The starting design was a nanobody (VHH) of 118 residues, modelled against a BON domain-containing protein from Arthrobacter. The target sequence may be a single domain of that protein.

Target sequence: MTMSVDDHSAGAEGGRTAADPDSLEDLLRHAVRRAADCARLDLTVSEGVVVLSGVALRPEDKSRAGFACWCDPGVRAVYNNLTISPGPS

Starting nanobody: QVQLQESGGGLVQAGGSLRLSCAASGSTSGINAMGWYRQAPGKEREFVAAISRRGFTEYADSVKGRFTISRDNAKNTVYLQMNSLKPEDTAVYYCAVGVGGRGIEIYWGQGTQVTVSS

Modelled complex:
């Protein structure tokens, strides 16, 4: 398991996004925010297991958030605990 | 841009089998995750199965042992073999494709209806 990440030399080819707790969390949080509208997003990663918490605006957003996490090869499981709360009208 | 073409949906009797396919075309470089979700009327869209480019798979508990996800990376196609179908499996099934990298993008199919009659 490689934990080293050279963020400053970022690979453009989408090579191995090795499991690095801080780097992987940031990468996944960015991916989720692009894929889904959440009023609050709390994301942790431990040993390839992702836990999502917070508030998604629509059921579709909860589904998109979970799938975005599967798009990284370092992820082994996704525990999607997002609740759904309609946003302001 | 990624275009998704789903096939294999339809009407089937309980206990029967169906195989869904979803082929991705267009700008397919960087496809990493492929999967299936489903949504019955009045319910949340729920996860069914996913498969990574490395072959790691995950299934919803309700389908384990009955459904099998697989992929052909050369054809950018994901399959869902559905055996021992039950009326509760009736839903619109959506293909999902994730393009990896820093700008992860998720593409959804338009859905295909699966109806399991008793």
């Amino acid at each position: 398991m490689t934990m080293s990440v050279d963020d400053h030399s970022a690979g453009a080819e989408g090579g191995r996004t090795a499991a690095d707790p801080d780097s992987l969390e940031d990468l996944l949080r960015h991916a989720v925010r692009r894929a889904a509208d959440c009023a609050r997003l709390d994301l942790t990663v431990s040993e390839g297991v992702v836990v999502l918490s917070g508030v998604a605006l629509r059921p579709e957003d909860k589904s998109r958030a979970g799938f975005a996490c599967w798009c990284d090869p370092g992820v082994r499981a996704v525990y999607n605990n997002l609740t759904i709360s309609p946003g302001p009208s | 841009q990624v275009q998704l073409q789903e096939s294999g949906g339809g009407l089937v009797q309980a206990g029967g089998s169906l195989r869904l396919s979803c082929a991705a075309s267009g700008s397919t470089s960087g496809i990493n995750a492929m999967g299936w979700y489903r949504q019955a009327p009045g319910k949340e869209r729920e996860f069914v199965a996913a498969i990574s480019r490395r072959g790691f798979t995950e299934y919803a508990d309700s389908v384990k042992g009955r459904f099998t996800i697989s992929r052909d990376n050369a054809k950018n196609t994901v399959y869902l073999q559905m055996n021992s179908l039950k009326p509760e499996d009736t839903a619109v099934y959506y293909c999902a494709v994730g393009v990896g990298g820093r700008g992860i993008e998720i593409y959804w199919g338009q859905g295909t209806q699966v109806t399991v009659s008793s």

At the outset, the nanobody had no reliably predicted position on the target. All structures and outcomes here are computational, decided by prediction and never by an assay. Each step was made on the working design, the best one so far, and compared with it. Residues are numbered sequentially along each chain, not by an antibody scheme.

## Step 1: I104Y

The first swap put an aromatic ring in place of the binder's I104, a CDR3 residue with no assignable contacts. The variant was predicted to bind about as well as the start. Its placement remained uncertain, and the swap was dropped.

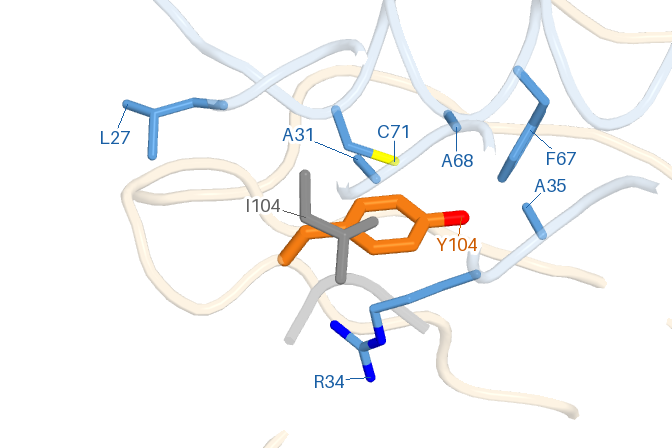
I104Y near target L27, R34, F67 and C71, with the old side chain gray, the new one orange and target residues blue. The close-ups each come from a single predicted structure, whose polar contacts are dashed; some don't hold up in repeat predictions, and the text doesn't count them.

## Step 2: M34Y+E58V

This step enlarged the binder's M34 in CDR1 and removed the charge of its E58 in CDR2. Neither had a known partner. Predicted binding remained comparable. No dependable pose emerged, and neither swap was kept.

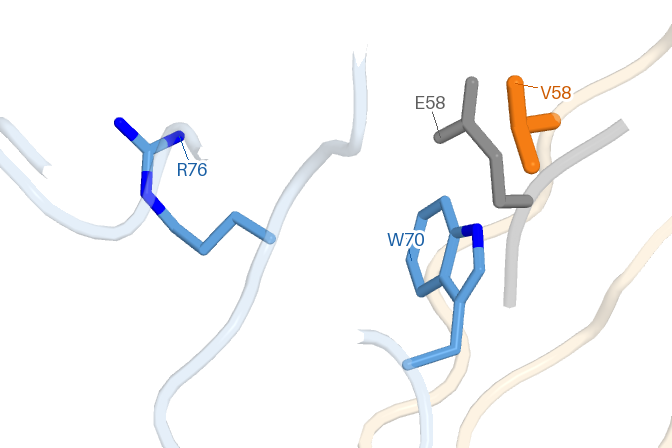
E58V with target W70 and R76.

## Step 3: A96Y

The binder's A96, at the base of CDR3 and without defined contacts, became a much larger tyrosine. This variant was likely a poorer binder than the working design. The ring may have lacked room, though no reliable pose showed this. Alanine stayed.

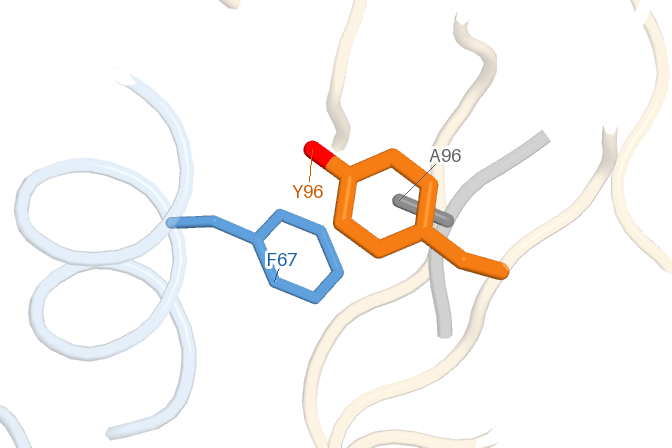
A96Y with target F67.

## Step 4: A96M+R102W

Two binder CDR3 residues without established partners changed, A96 to methionine and R102 to tryptophan. Next to the working design, the variant was predicted to bind worse and was discarded. Its position was still unresolved. A second loss with a larger residue at 96 suggested limited space there, but the tryptophan could also have contributed.

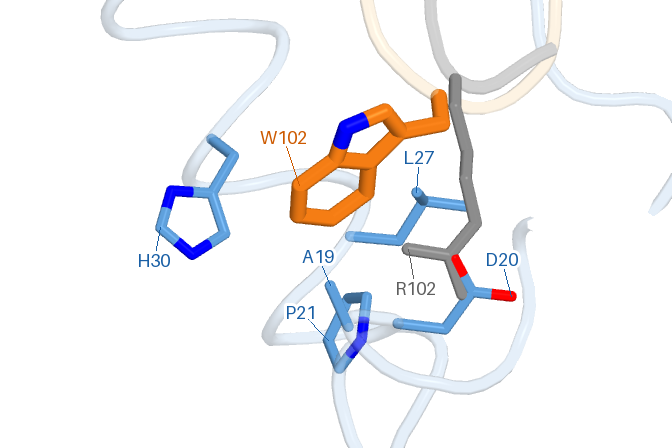
R102W near target D20, P21, L27 and H30, with the old binder overlaid on the new pose.

## Step 5: R102F

The binder's R102, still with no identified partner, traded its positive charge for an aromatic ring. Predicted affinity was preserved, and the pose stayed uncertain. Arginine was retained. This result cast a little more suspicion on A96M in step 4, although phenylalanine is an imperfect stand-in for tryptophan.

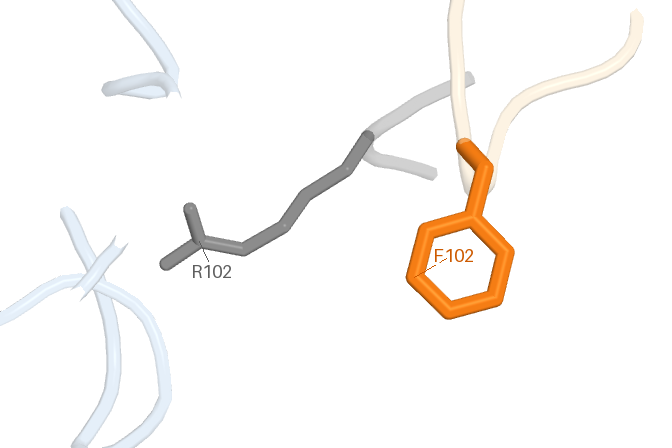
R102F, with the old binder overlaid on the new pose and no target residue close enough to draw.

## Step 6: F56P

In CDR2, the binder's F56 had no trustworthy contacts and was replaced by proline, which restricts the backbone. The prediction placed the variant level with the working design. The nanobody still found no settled site, and the swap was not kept.

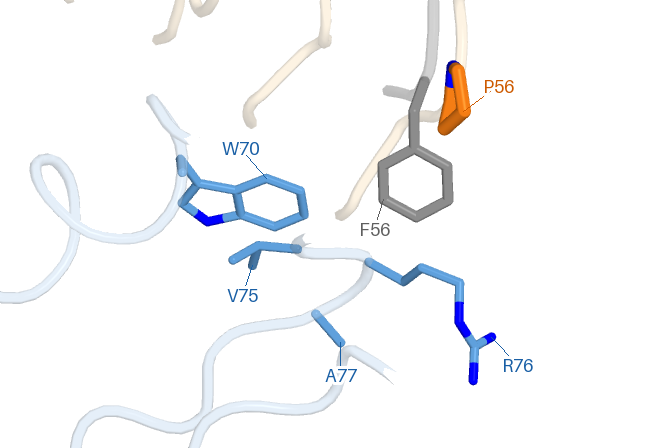
F56P with target W70, V75, R76 and A77.

## Step 7: F56S

The same F56, its partners still unknown, became a small polar serine. This variant was expected to bind about the same and was set aside. With no defined interface before or after, neither swap at 56 said much about what the ring could do in a bound complex.

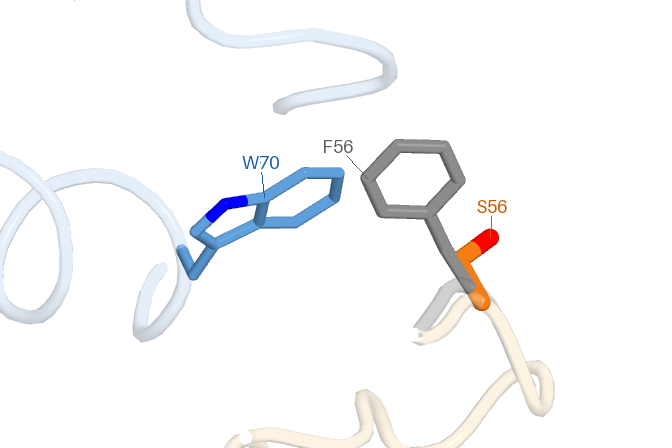
F56S with target W70, the old binder overlaid on the new pose.

## Step 8: G98P

The binder's G98, a flexible CDR3 residue with no assignable contacts, became proline. Predicted binding improved greatly, and the variant became the working design.

The nanobody now had a confident pose, with P98 resting against F67, W70 and C71 on a target helix. Proline probably helped in two ways: its ring offered nonpolar surface to this hydrophobic patch, and its restricted backbone may have held CDR3 in a shape that fitted.

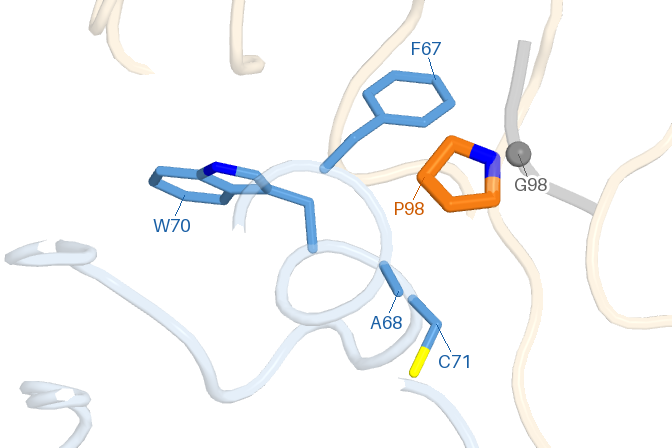
G98P with target F67, A68, W70 and C71.

## Step 9: A50I+G100N

The binder's A50 in CDR2 lay against target F67, while G100 in CDR3 only grazed target C71. They became isoleucine and asparagine. The pair likely made a better binder than the working design, and both were carried forward.

I50 kept F67 and also reached target W70, while N100 packed against target L27 and C71. Both larger side chains plausibly filled space around the hydrophobic patch, but neither was tested alone, so the credit could not be divided.

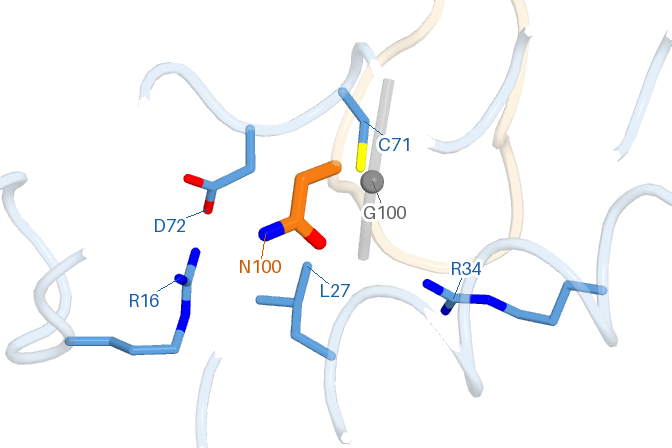
G100N near target L27, R34, C71 and D72, with the old binder overlaid on the new pose.

## Step 10: I104P

The binder's I104 in CDR3, which made no lasting contact with the target, became proline. Next to the working design, this variant was predicted to bind better, and it took over that role.

P104 had no consistent partner either, so contacts did not explain the gain. Proline may have steadied the loop. Tyrosine had been neutral here in step 1, though in a design without a defined pose.

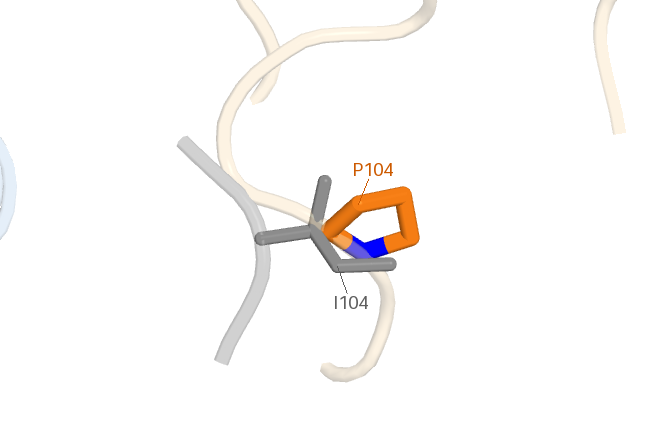
I104P, with no target residue near enough to be shown.

## Step 11: N32R

The binder's N32 in CDR1 sat against target W70, D72 and P73 and hydrogen-bonded to the backbone of D72 and V75. It was swapped for arginine. Predicted affinity fell sharply, and asparagine stayed.

The complex no longer had a reliable pose. A short amide suits hydrogen bonding to a nearby loop backbone, and the long, charged arginine probably could not reproduce that geometry, even with acidic D72 close by.

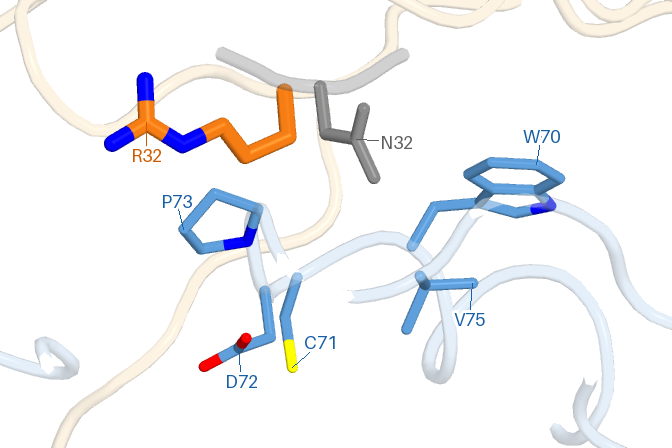
N32R with target W70, C71, D72, P73 and V75.

## Step 12: E58R+P98G

This step reversed the charge of the binder's E58, which had no persistent contact, and returned P98, seated on target F67, W70 and C71, to glycine. The prediction placed the pair far below the working design, and it was dropped.

The pose shifted. R58 of the binder met target W70 and Y79 and hydrogen-bonded to the V78 backbone, while G98 only brushed F67 and C71. The binder's N32 lost W70 and D72 and moved onto C71. Losing the proline was a plausible cause, but this step could not separate the two swaps.

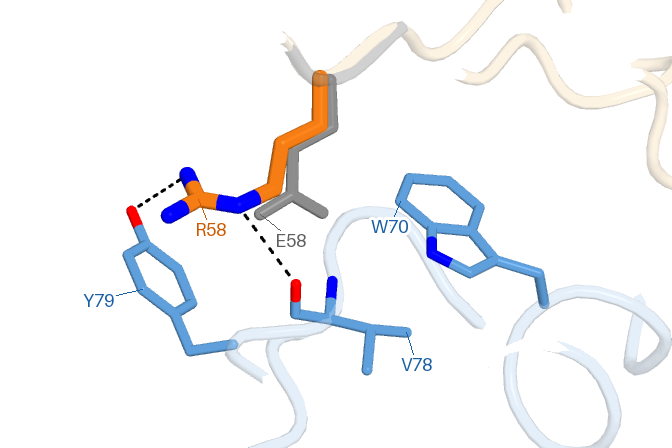
E58R with target W70, V78 and Y79, the old binder overlaid on the new pose.

## Step 13: G35I

The binder's G35 in CDR1, in marginal contact with target F67, became a branched isoleucine. The variant was predicted to bind far worse and was not kept.

I35 did pack against F67, but the binder's A96 lost that ring, its F47 lost target S63, and its F56 lost target Y79. The added bulk probably propped the two surfaces apart, gaining one contact at the expense of others.

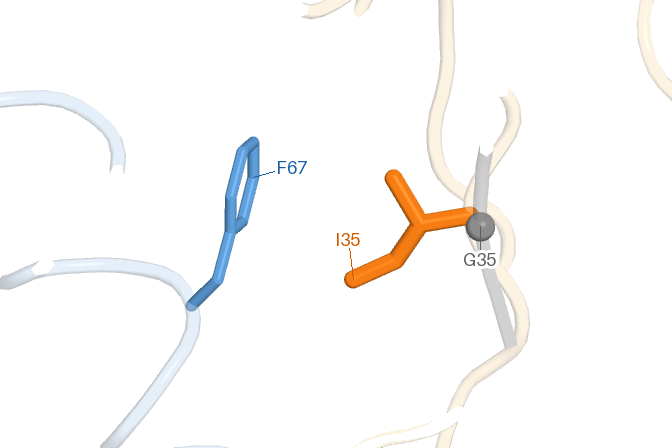
G35I with target F67.

## Step 14: N32R+P98G

These swaps replaced the binder's N32, which held the target loop at D72 and V75, and its P98, which covered target F67, W70 and C71. Predicted binding deteriorated severely, and the working design stood.

In a shifted pose, R32 touched target C71 and hydrogen-bonded to its backbone, while G98 kept only faint contact with F67 and C71. The binder's E44 lost its salt bridge to target R58, and its F47 left S63 and F67. N32R had already caused a large loss alone, so the glycine's share was unclear.

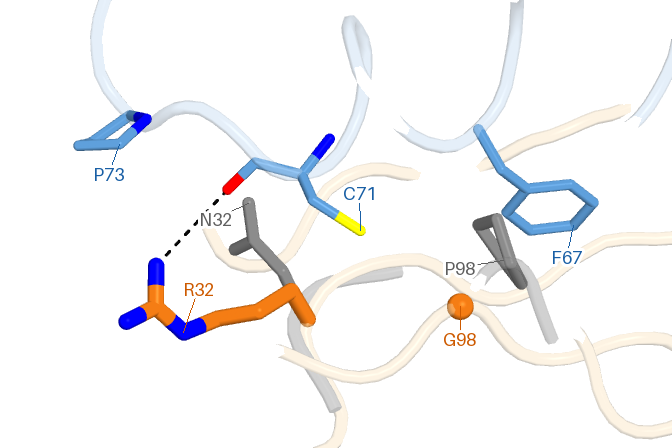
N32R+P98G with target F67, C71 and P73, the old binder overlaid on the new pose.

## Step 15: P98G

Here the binder's P98, packed against target F67, W70 and C71, reverted to glycine by itself. The result was likely a much poorer binder than the working design, and proline stayed.

The pose became uncertain again, mirroring step 8. The swaps at 50, 100 and 104 evidently could not compensate, and this reversion may have been enough to account for the loss in step 12.

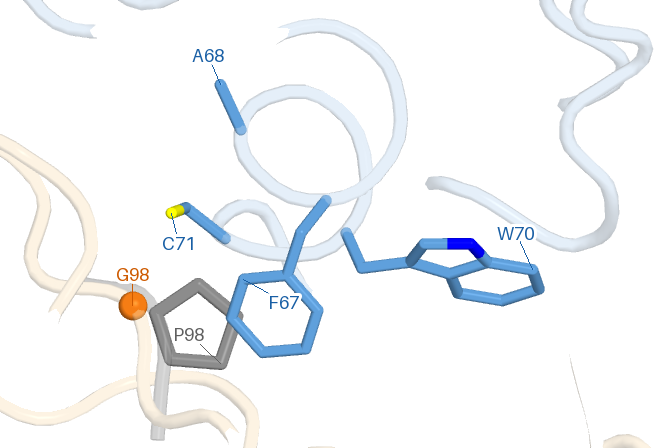
P98G with target F67, A68, W70 and C71.

## Step 16: A33L

The binder's A33 in CDR1, lying against target W70, was enlarged to leucine. Next to the working design, the variant was predicted to bind far worse and was discarded.

L33 reached both F67 and W70, but the pose moved. New hydrogen bonds joined binder Y37 to target S63 and the N100 backbone to that of C71. Meanwhile, binder N32 lost its packing on D72, F47 lost F67, and I50 lost W70. Leucine probably crowded a site that alanine already fitted.

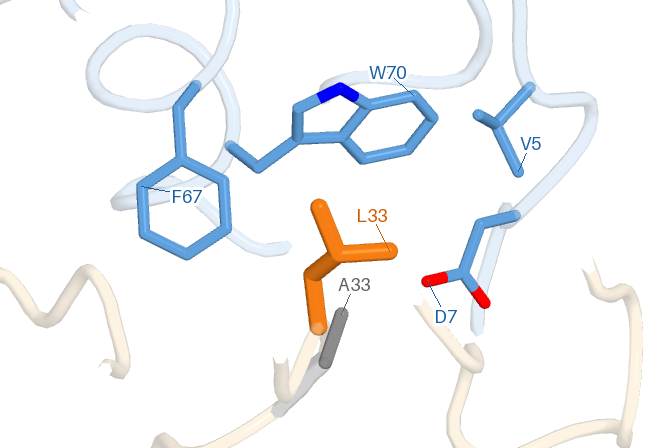
A33L with target V5, D7, F67 and W70, the old binder overlaid on the new pose.

## What the target wanted

The best design was that of step 10, carrying A50I+G98P+G100N+I104P. It had a confidently modelled interface and was predicted to bind far better than the start.

Final nanobody: QVQLQESGGGLVQAGGSLRLSCAASGSTSGINAMGWYRQAPGKEREFVAIISRRGFTEYADSVKGRFTISRDNAKNTVYLQMNSLKPEDTAVYYCAVPVNGRGPEIYWGQGTQVTVSS

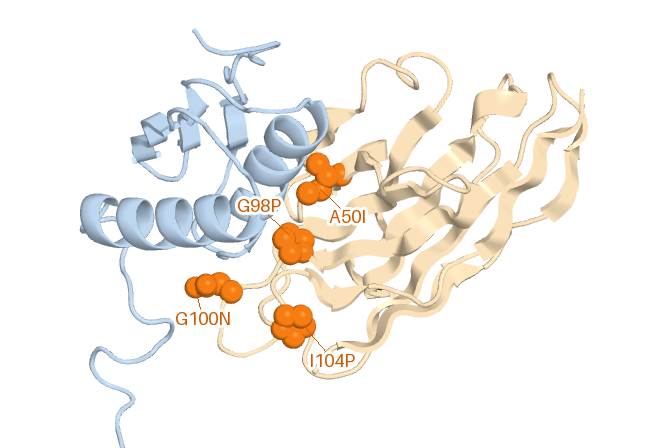
The final complex, with the target pale blue, the binder pale orange and side chains that differ from the start as orange spheres.

The predictions favored close, largely nonpolar cover for the target's helical patch of F67, W70 and C71. Proline at binder position 98 had the strongest support. Around it, binder Y37, F47, A96 and I106 packed on F67, while A33, S52 and F56 met W70, and I50 bridged both rings. F56 also reached the target strand at A77 and Y79.

Beside that patch, the predictions favored a short amide at binder position 32, bonded to the backbone of target D72 and V75. They also favored I50 and N100 as a pair, and proline at 104 despite its lack of steady contact. Binder E44 and E105 formed salt bridges with target R58 and R34, though neither was varied. Like charges remained close between binder E44 and target E60, and between binder R54 and target R76, and relieving them went untested.

The predictions argued against glycine at binder position 98, arginine at 32, and added bulk at 33, 35 and probably 96. Small residues at those last three positions appeared to let the target's aromatic rings settle close to the nanobody.